The target is a RidA family protein from Pseudomonadota, and its site is a patch of helices and adjoining loops. The binder is a nanobody of 118 residues. All structures and binding effects here are computed, and would need experiments to confirm them.

Target sequence: MRKQTVEIGKENAVYGTSSRAFEKYGYSPAVKANGLLFIAGTVGVRPDGAVPDSVEEQSELAFRRLSEILRLEGLTMADLVEVVSYHVDIGNNLKDFIPAKERYFENPFPTWTIIGVEALARPALKVEIRSIAVLRT

Starting nanobody: QVQLVESGGGLVQPGGSLRLSCAASGFTFSKYHMIWVRQAPGKGPEWIAYIFNSIALYRDDSTKGRFTISRDNAKNTLYLQMTSLKPEDTALYYCARFKFVRNRIEYRGPGTQVTVSS

Co-folded model of the target and the binder:
């Protein structure tokens, strides 16, 4: 099969109530193709569906979701090759994202694009992280 | 030098409660993810929960709803509150500093024994 979807179980502790969003809004958490894992944007949402006010907490939660997708595929953050992070009000908020990024990465680093945006899909969201990993052979 | 020292274990009857503590020194405690792990005789290690600040995640198993991880960054201390203890919870419990980058334990304590028996 040239394309294989990754599924998040309805009882996944990291995703909680968000595990239902994939079917509801018609997208996959991740897709495997050509030795790569394409990972949909992860956001800072608690398992109960609430969005915390703190950008640092949203960043931690977004990275935990990313780590969970990787774990389900037998990977770690070290298998990431490309990351794009999207930031609402980047001039004020980037500083609160950086400590979380530093906790989750070490050499060798993936590529990283950091970009400011007007808004994300829910008004309270301040950070979203899109990424690509290499699958292990 | 990084040090982690657990305390609060012991012998307890089924249905009882214990609060485990883990005193940390030698690093900036508040900057790290911390994890509780247990190991029963003849079995591999089992993670229980990990935490950064107030953000906790629990393994979805028989401990669900009975164990609560917390931390006090001002006191450099990690906690595990255990309730409704069962004989199957008998194990060595240890805390560790954890890194998601390769999903590894960097440093661990020697552990504290929890024995649940009549």
């Amino acid at each position: 099969m040239r394309k294989q979807t990754v599924e998040i179980g309805k009882e996944n502790a990291v995703y909680g109530t968000s595990s239902r969003a994939f079917e509801k809004y018609g997208y996959s958490p991740a897709v495997k193709a050509n030795g790569l894992l394409f990972i949909a944007g992860t956001v800072g949402v608690r398992p109960d569906g609430a969005v915390p006010d703190s950008v640092e907490e949203q960043s931690e939660l977004a990275f935990r979701r990313l780590s969970e997708i990787l774990r389900l595929e037998g990977l770690t953050m070290a298998d990431l090759v490309e990351v794009v992070s999207y930031h609402v009000d980047i001039g004020n908020n980037l500083k609160d994202f950086i400590p979380a990024k530093e906790r989750y990465f070490e050499n060798p680093f993936p590529t990283w694009t950091i970009i400011g945006v007007e808004a994300l899909a829910r008004p309270a969201l301040k950070v979203e992280i899109r990424s690509i990993a290499v699958l292990r052979t | 030098q990084v040090q982690l020292v657990e305390s609060g274990g012991g012998l307890v009857q089924p249905g009882g409660s214990l609060r485990l503590s883990c005193a940390a020194s030698g690093f900036t405690f508040s900057k790290y993810h911390m994890i509780w792990v247990r190991q029963a005789p003849g079995k591999g290690p089992e993670w229980i929960a990990y935490i950064f600040n107030s953000i906790a995640l629990y393994r979805d198993d028989s401990t669900k709803g009975r164990f609560t991880i917390s931390r006090d960054n001002a006191k450099n201390t990690l906690y595990l509150q255990m309730t409704s203890l069962k004989p199957e919870d008998t194990a060595l419990y240890y805390c560790a500093r954890f890194k998601f980058v390769r999903n590894r334990i960097e440093y661990r304590g020697p552990g504290t024994q929890v024995t649940v028996s009549s």

Numbering runs sequentially along each chain, without an antibody scheme. The target's helices supply E56, E57, E60, L61, R64, S67, R71, M77, A78 and E102 through Y104, and its loops supply A13, V14, T76 and F105 through P108. Each candidate mutates the running best, initially the starting nanobody.

The first candidate combines A56P and L57E in CDR2 with K99N and N103R in CDR3. Binder A56 grazes target R64, L57 rests on target A13 and V14, K99 hydrogen-bonds to the backbone of target R103, and N103 lies against target T76. Probably, these mutations leave the binder holding the target far less tightly. No reliable pose emerges. Proline may strain the loop, or target R71 may repel the new arginine, but the effects cannot be separated.

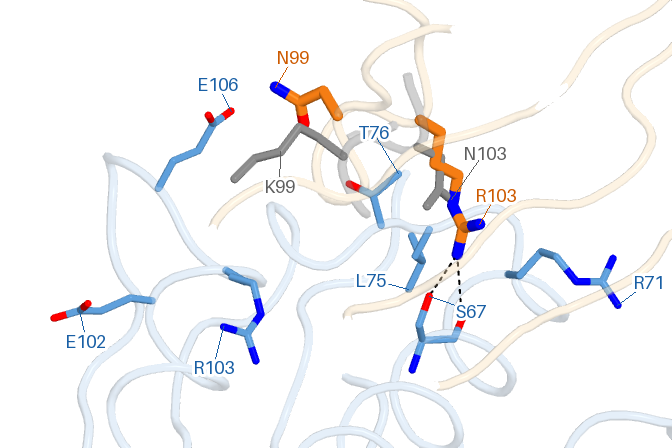
N103R and K99N near target R71, T76 and R103, with old side chains gray, new ones orange and target residues blue. Dashes in these pictures mark polar contacts in a single prediction; some don't hold up in repeat predictions, and the text doesn't count them.

Next comes Y50Q, at a CDR2 tyrosine that only brushes target R64. In this model, the mutation appears to leave the nanobody better at binding. The glutamine lies against R64 and hydrogen-bonds to it, suggesting that a flexible amide meets the arginine more easily than a rigid ring does. Binder L57 shifts from target A13 and V14 to P47, and binder K99 loses its hydrogen bond. Y50Q is carried forward.

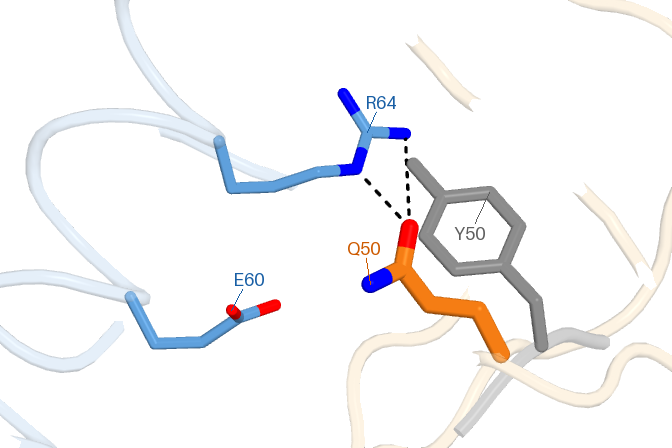
Y50Q beside target E60 and R64.

F52Y adds a hydroxyl to a CDR2 ring that rests on target E60 and R103. The computed verdict is that it makes little difference. Tyrosine keeps both contacts and adds hydrogen bonds to target E56 and R103, which may only repay the cost of taking polar groups out of water. The running best keeps F52.

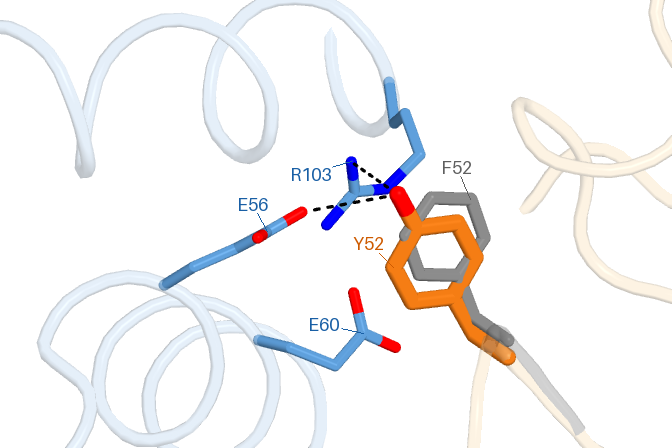
F52Y among target E56, E60 and R103.

Consider now K31V, I55H and K99W. Both lysines, in CDR1 and CDR3, skim target R103, while binder I55 nestles against target E57, E60 and L61. This variant's affinity is estimated to be far lower than that of the running best. It cannot be placed with confidence, so any reason is tentative: polar histidine may fit poorly beside L61, or tryptophan may be too bulky.

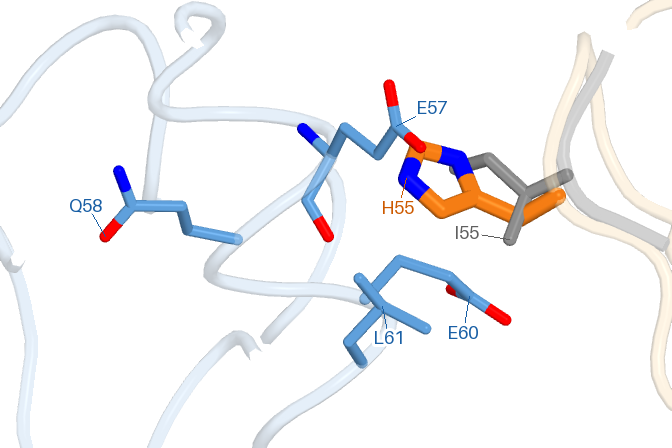
I55H laid onto the earlier design's pose, near target E57, E60 and L61.

Another candidate joins F52E, F100V and V101I. Binder F52 covers target E60 and R103, and F100 leans on target R64 and Y104. Binder V101 touches target Y104, F105 and E106 while its backbone hydrogen-bonds to T76, M77 and A78. The set is predicted to underperform the running best by a wide margin. No dependable complex results, plausibly because two aromatic packing surfaces vanish at once.

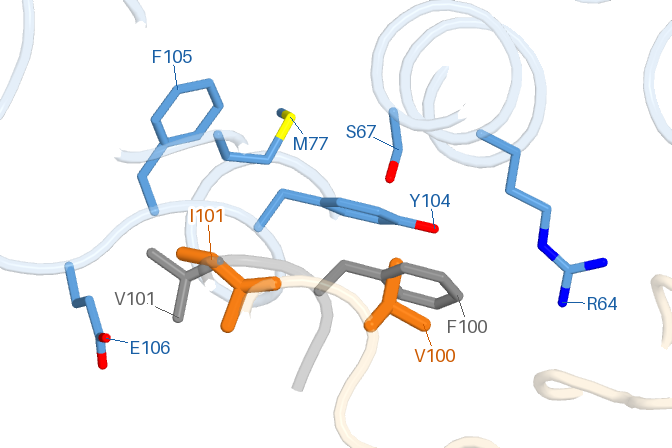
V101I and F100V near target R64, M77, Y104 and F105.

F52E alone isolates the replacement of the ring lying on target E60 and R103. Here, predicted binding suffers greatly, again without a trustworthy pose. Glutamate likely both forfeits the packing and brings negative charge toward target E56 and E60. This mutation could account for the previous result by itself, leaving the effects of its two companions unknown.

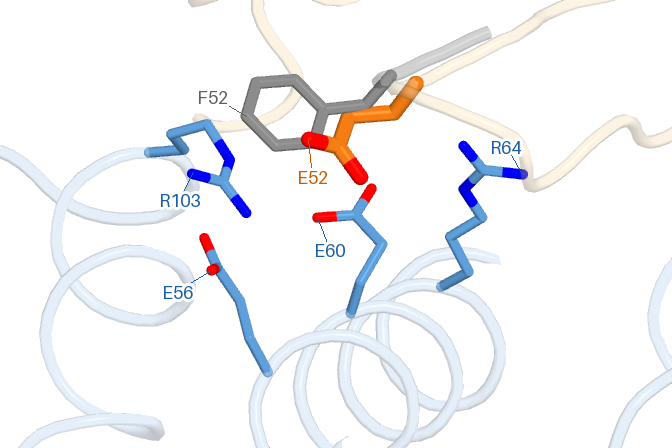
F52E beside target E56, E60 and R103.

H33D, Q50Y and F52Y come together next. Binder H33, in CDR1, hydrogen-bonds to target E60 and Y104 and touches R103; Q50 bonds to target R64, and F52 sits on target E60 and R103. The trio probably leaves the nanobody binding much less tightly, and its placement is uncertain. F52Y alone is neutral, so suspicion falls on undoing Y50Q and on setting an aspartate against acidic E60.

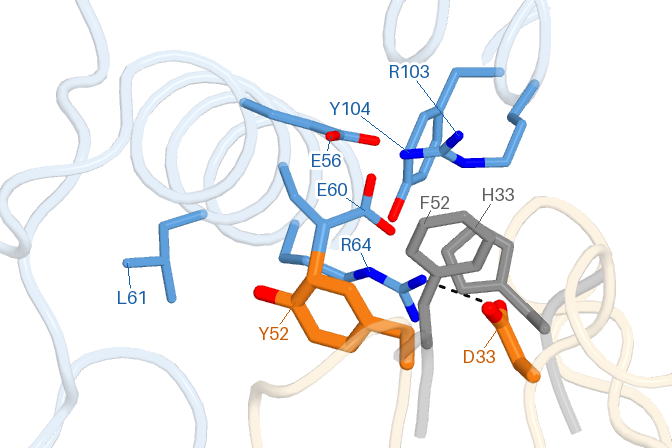
H33D and F52Y near target E60, R103 and Y104.

Take Q50Y with N53S and N103D. Binder Q50 has its bond to target R64, N53 grazes target E56, and N103 rests on target T76. In this model, the variant appears worse at binding. The tyrosine scarcely reaches R64, the serine brushes target E57, and the aspartate stays on T76, while binder V101 loses its backbone bond to target M77. Giving up the glutamine may be explanation enough.

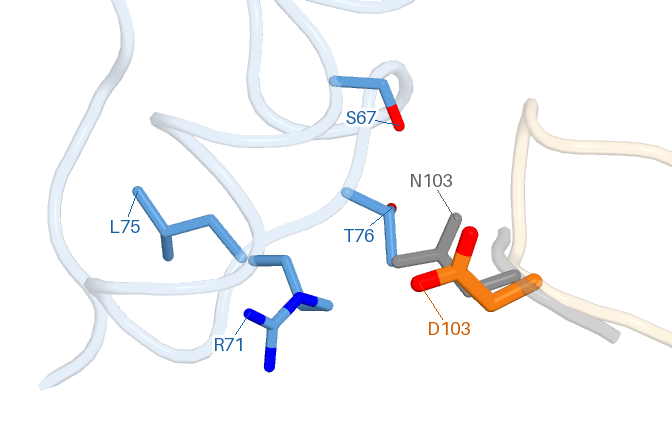
N103D near target S67, R71 and T76.

A related candidate combines Q50Y and N103D with S54K and I105V. The first two positions contact target R64 and T76, respectively, and the others have no steady partner. The computed verdict is detrimental. Binder D103 still touches T76, but the other three new residues make no lasting contact. The shared loss of the R64 hydrogen bond is a likely cause, and the running best still carries only Y50Q.

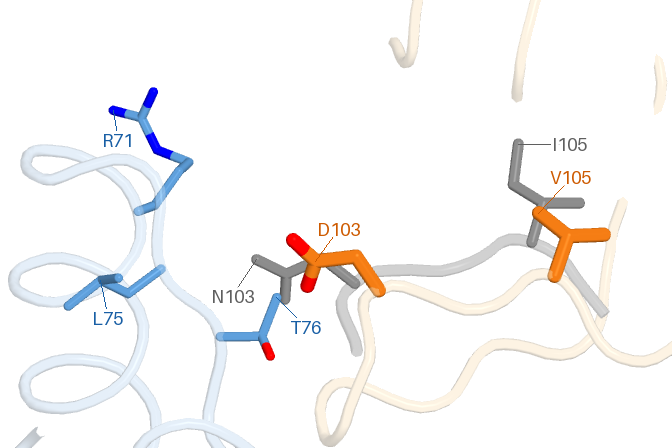
N103D and I105V with target R71, L75 and T76.

Now take L57G, K99N and N103Y. Binder L57 lies against target P47 and R64, K99 skims target R103, and N103 touches target T76. Affinity is estimated to be higher than that of the running best. The tyrosine spans target R71 and T76, while glycine and asparagine make little or no contact. The backbones of binder I55 and A56 gain hydrogen bonds to R64 as binder Q50 loses its own. A broad ring may suit the flat end of R71, and glycine may let CDR2 settle, but neither effect is isolated. All three mutations are carried forward.

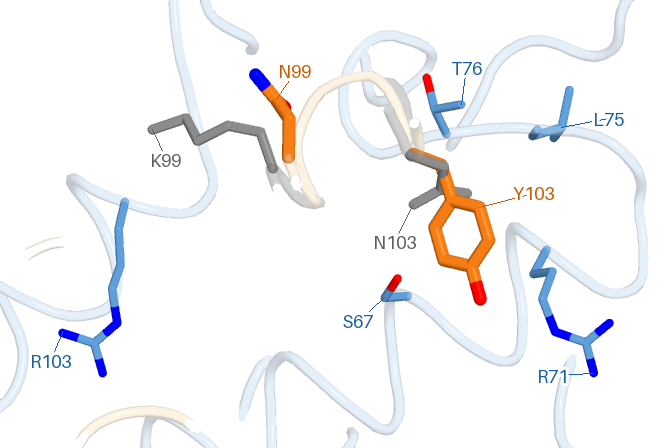
N103Y and K99N near target R71, T76 and R103.

The next set is H33Y, Q50Y and Y58E. Binder H33 bridges target E60 and Y104, Q50 rests on target R64, and Y58 brushes target A13. Against the running best, the set is predicted to fall far short, and no convincing pose is found. Tyrosine may be too large for the histidine's niche, although the accompanying mutations could also contribute.

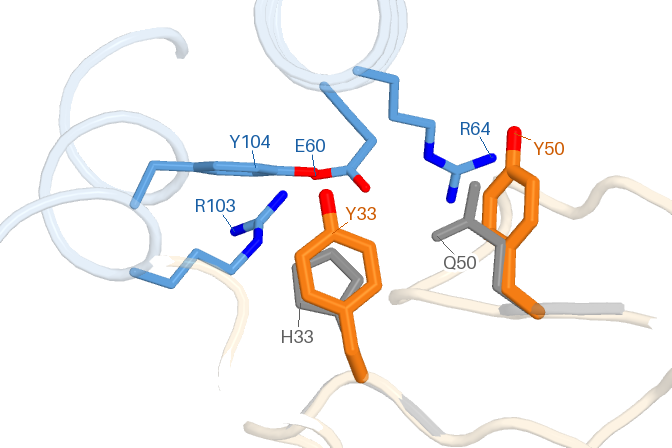
H33Y and Q50Y laid onto the earlier design's pose, near target E60, R64 and Y104.

N53S, G57D, N99K and V101Y alter CDR2 and CDR3 together. Binder N53 and G57 lightly touch target E56 and R64, respectively, and N99 has no steady partner. Binder V101 lies along target Y104 through E106, with a backbone bond to T76. With these mutations, modelled binding improves.

Binder S53 makes no lasting contact, but D57 touches target V14 and forms a salt bridge with R64. Binder K99 again bonds to the backbone of target R103, and binder R104 gains a salt bridge with target E106. The new tyrosine covers target M77, A78, F105 and E106, bonding through its backbone to T76, M77 and A78 and through its side chain to the backbones of E106 and P108. Charge pairing and the ring's longer reach plausibly share the credit. All four mutations are kept.

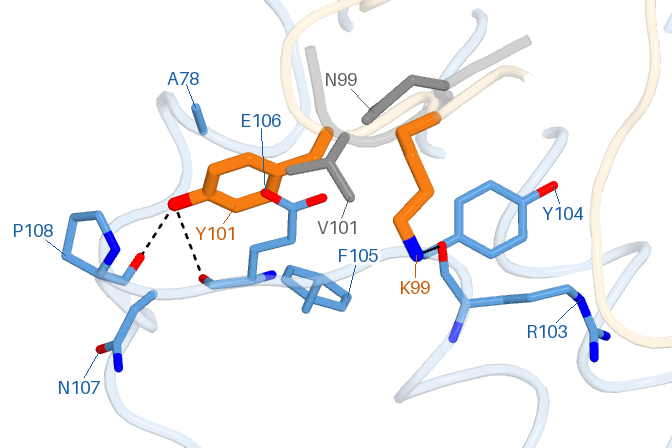
V101Y and N99K near target A78, R103, E106 and P108.

F52N, F100Y and Y101V change three aromatic residues. Binder F52 sits on target E60 and R103, F100 on target R64, S67 and Y104, and Y101 between target M77 and the E106 loop. Probably, the nanobody now binds far less tightly. The asparagine hydrogen-bonds to target Y104 and the new tyrosine to target R64, but valine lacks all the bonds Y101 makes, and binder H33 loses its bond to Y104. The added polar contacts seem a poor trade for two rings.

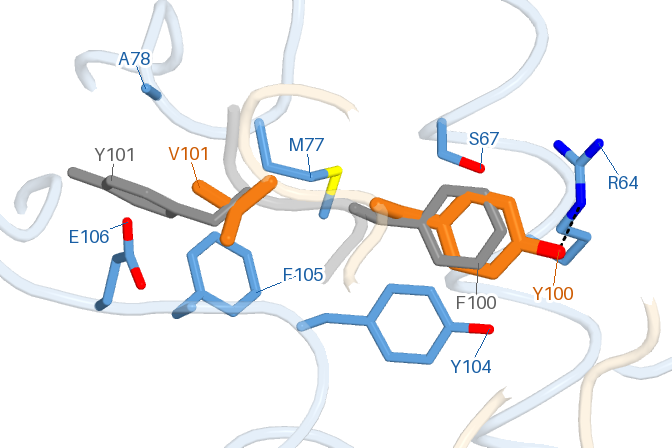
Y101V and F100Y near target R64, M77, Y104 and E106.

Consider F52Y, Y58R, K99Y and Y101H. Binder F52 touches target E60 and R103, Y58 grazes target A13, K99 contacts target R103 and E106, and Y101 reaches target E106 and P108. In this model, the variant appears much worse at binding. Binder Y52 adds a bond to R103 and R58 stays peripheral, while Y99 loses the lysine's hydrogen bond and packing. Histidine keeps most contacts at position 101 but misses P108. These losses may matter, though they do not clearly explain so large a drop.

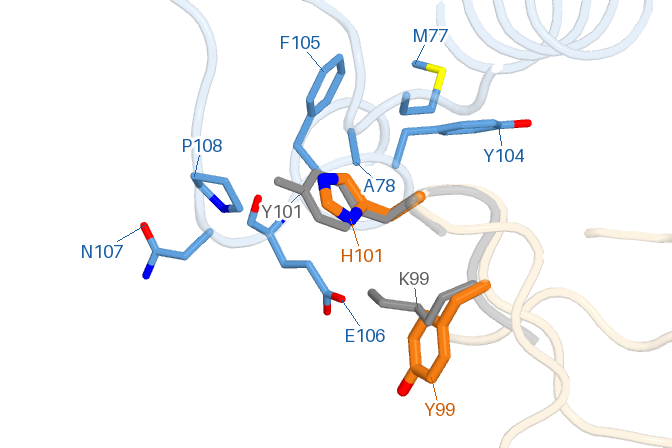
Y101H and K99Y near target A78, F105, E106 and P108.

Turn to D57E, K99N and Y103R. Binder D57 pairs with target R64, K99 bonds to the backbone of target R103, and Y103 covers target R71 and T76. The computed verdict is strongly detrimental. Glutamate keeps the salt bridge but approaches target E68, and arginine bonds to target S67 but sits beside R71. Asparagine bonds to target E106, which loses its salt bridge with binder R104. The two new like-charge pairings are plausible causes.

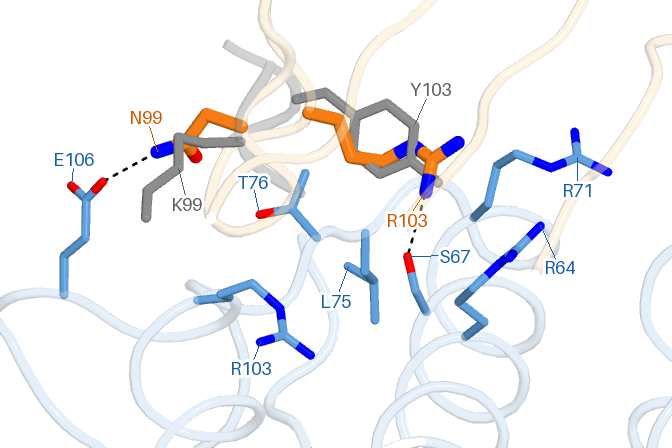
Y103R and K99N near target S67, R71, T76 and E106.

The best design overall is therefore the candidate that adds N53S, G57D, N99K and V101Y. It differs from the start by Y50Q, N53S, L57D, V101Y and N103Y, and is predicted to bind far better, with a confidently modelled interface.

Final nanobody: QVQLVESGGGLVQPGGSLRLSCAASGFTFSKYHMIWVRQAPGKGPEWIAQIFSSIADYRDDSTKGRFTISRDNAKNTLYLQMTSLKPEDTALYYCARFKFYRYRIEYRGPGTQVTVSS

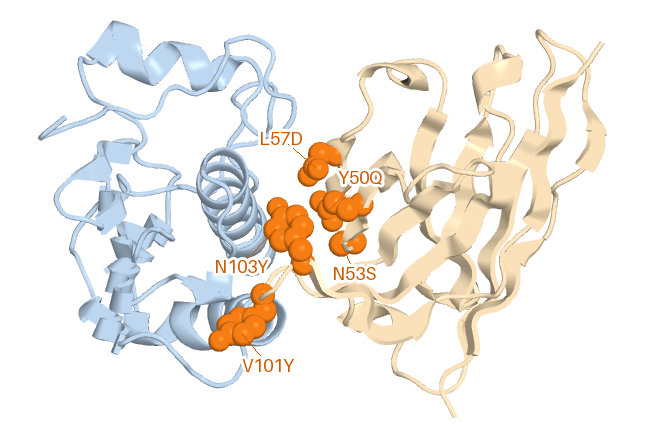
The whole final complex, with the target pale blue, the binder pale orange and side chains that differ from the start as orange spheres.

For this target, the predictions favor aromatic packing supported by well-placed polar groups. In CDR1 and CDR2, they favor H33 bridging target E60 and Y104, phenylalanine or tyrosine at 52, and hydrophobic I55 beside target L61. Around target R64, they prefer glutamine to tyrosine at binder position 50, with a short acidic side chain at 57. In CDR3, they favor K99 at the backbone of target R103, F100 on target Y104, Y101 reaching from target M77 to P108, Y103 over target R71, and R104 paired with target E106. Only the preferences at 50 and 52 rest on single mutations; the others are inferred from combinations and contacts.

The predictions disfavor acidic residues at binder positions 33 and 52, which face target E60, and sets that put arginine at 103 or shrink the rings at 52 and 101. An extra hydrogen bond alone is no assurance of tighter predicted binding, especially when packing is lost or like charges meet.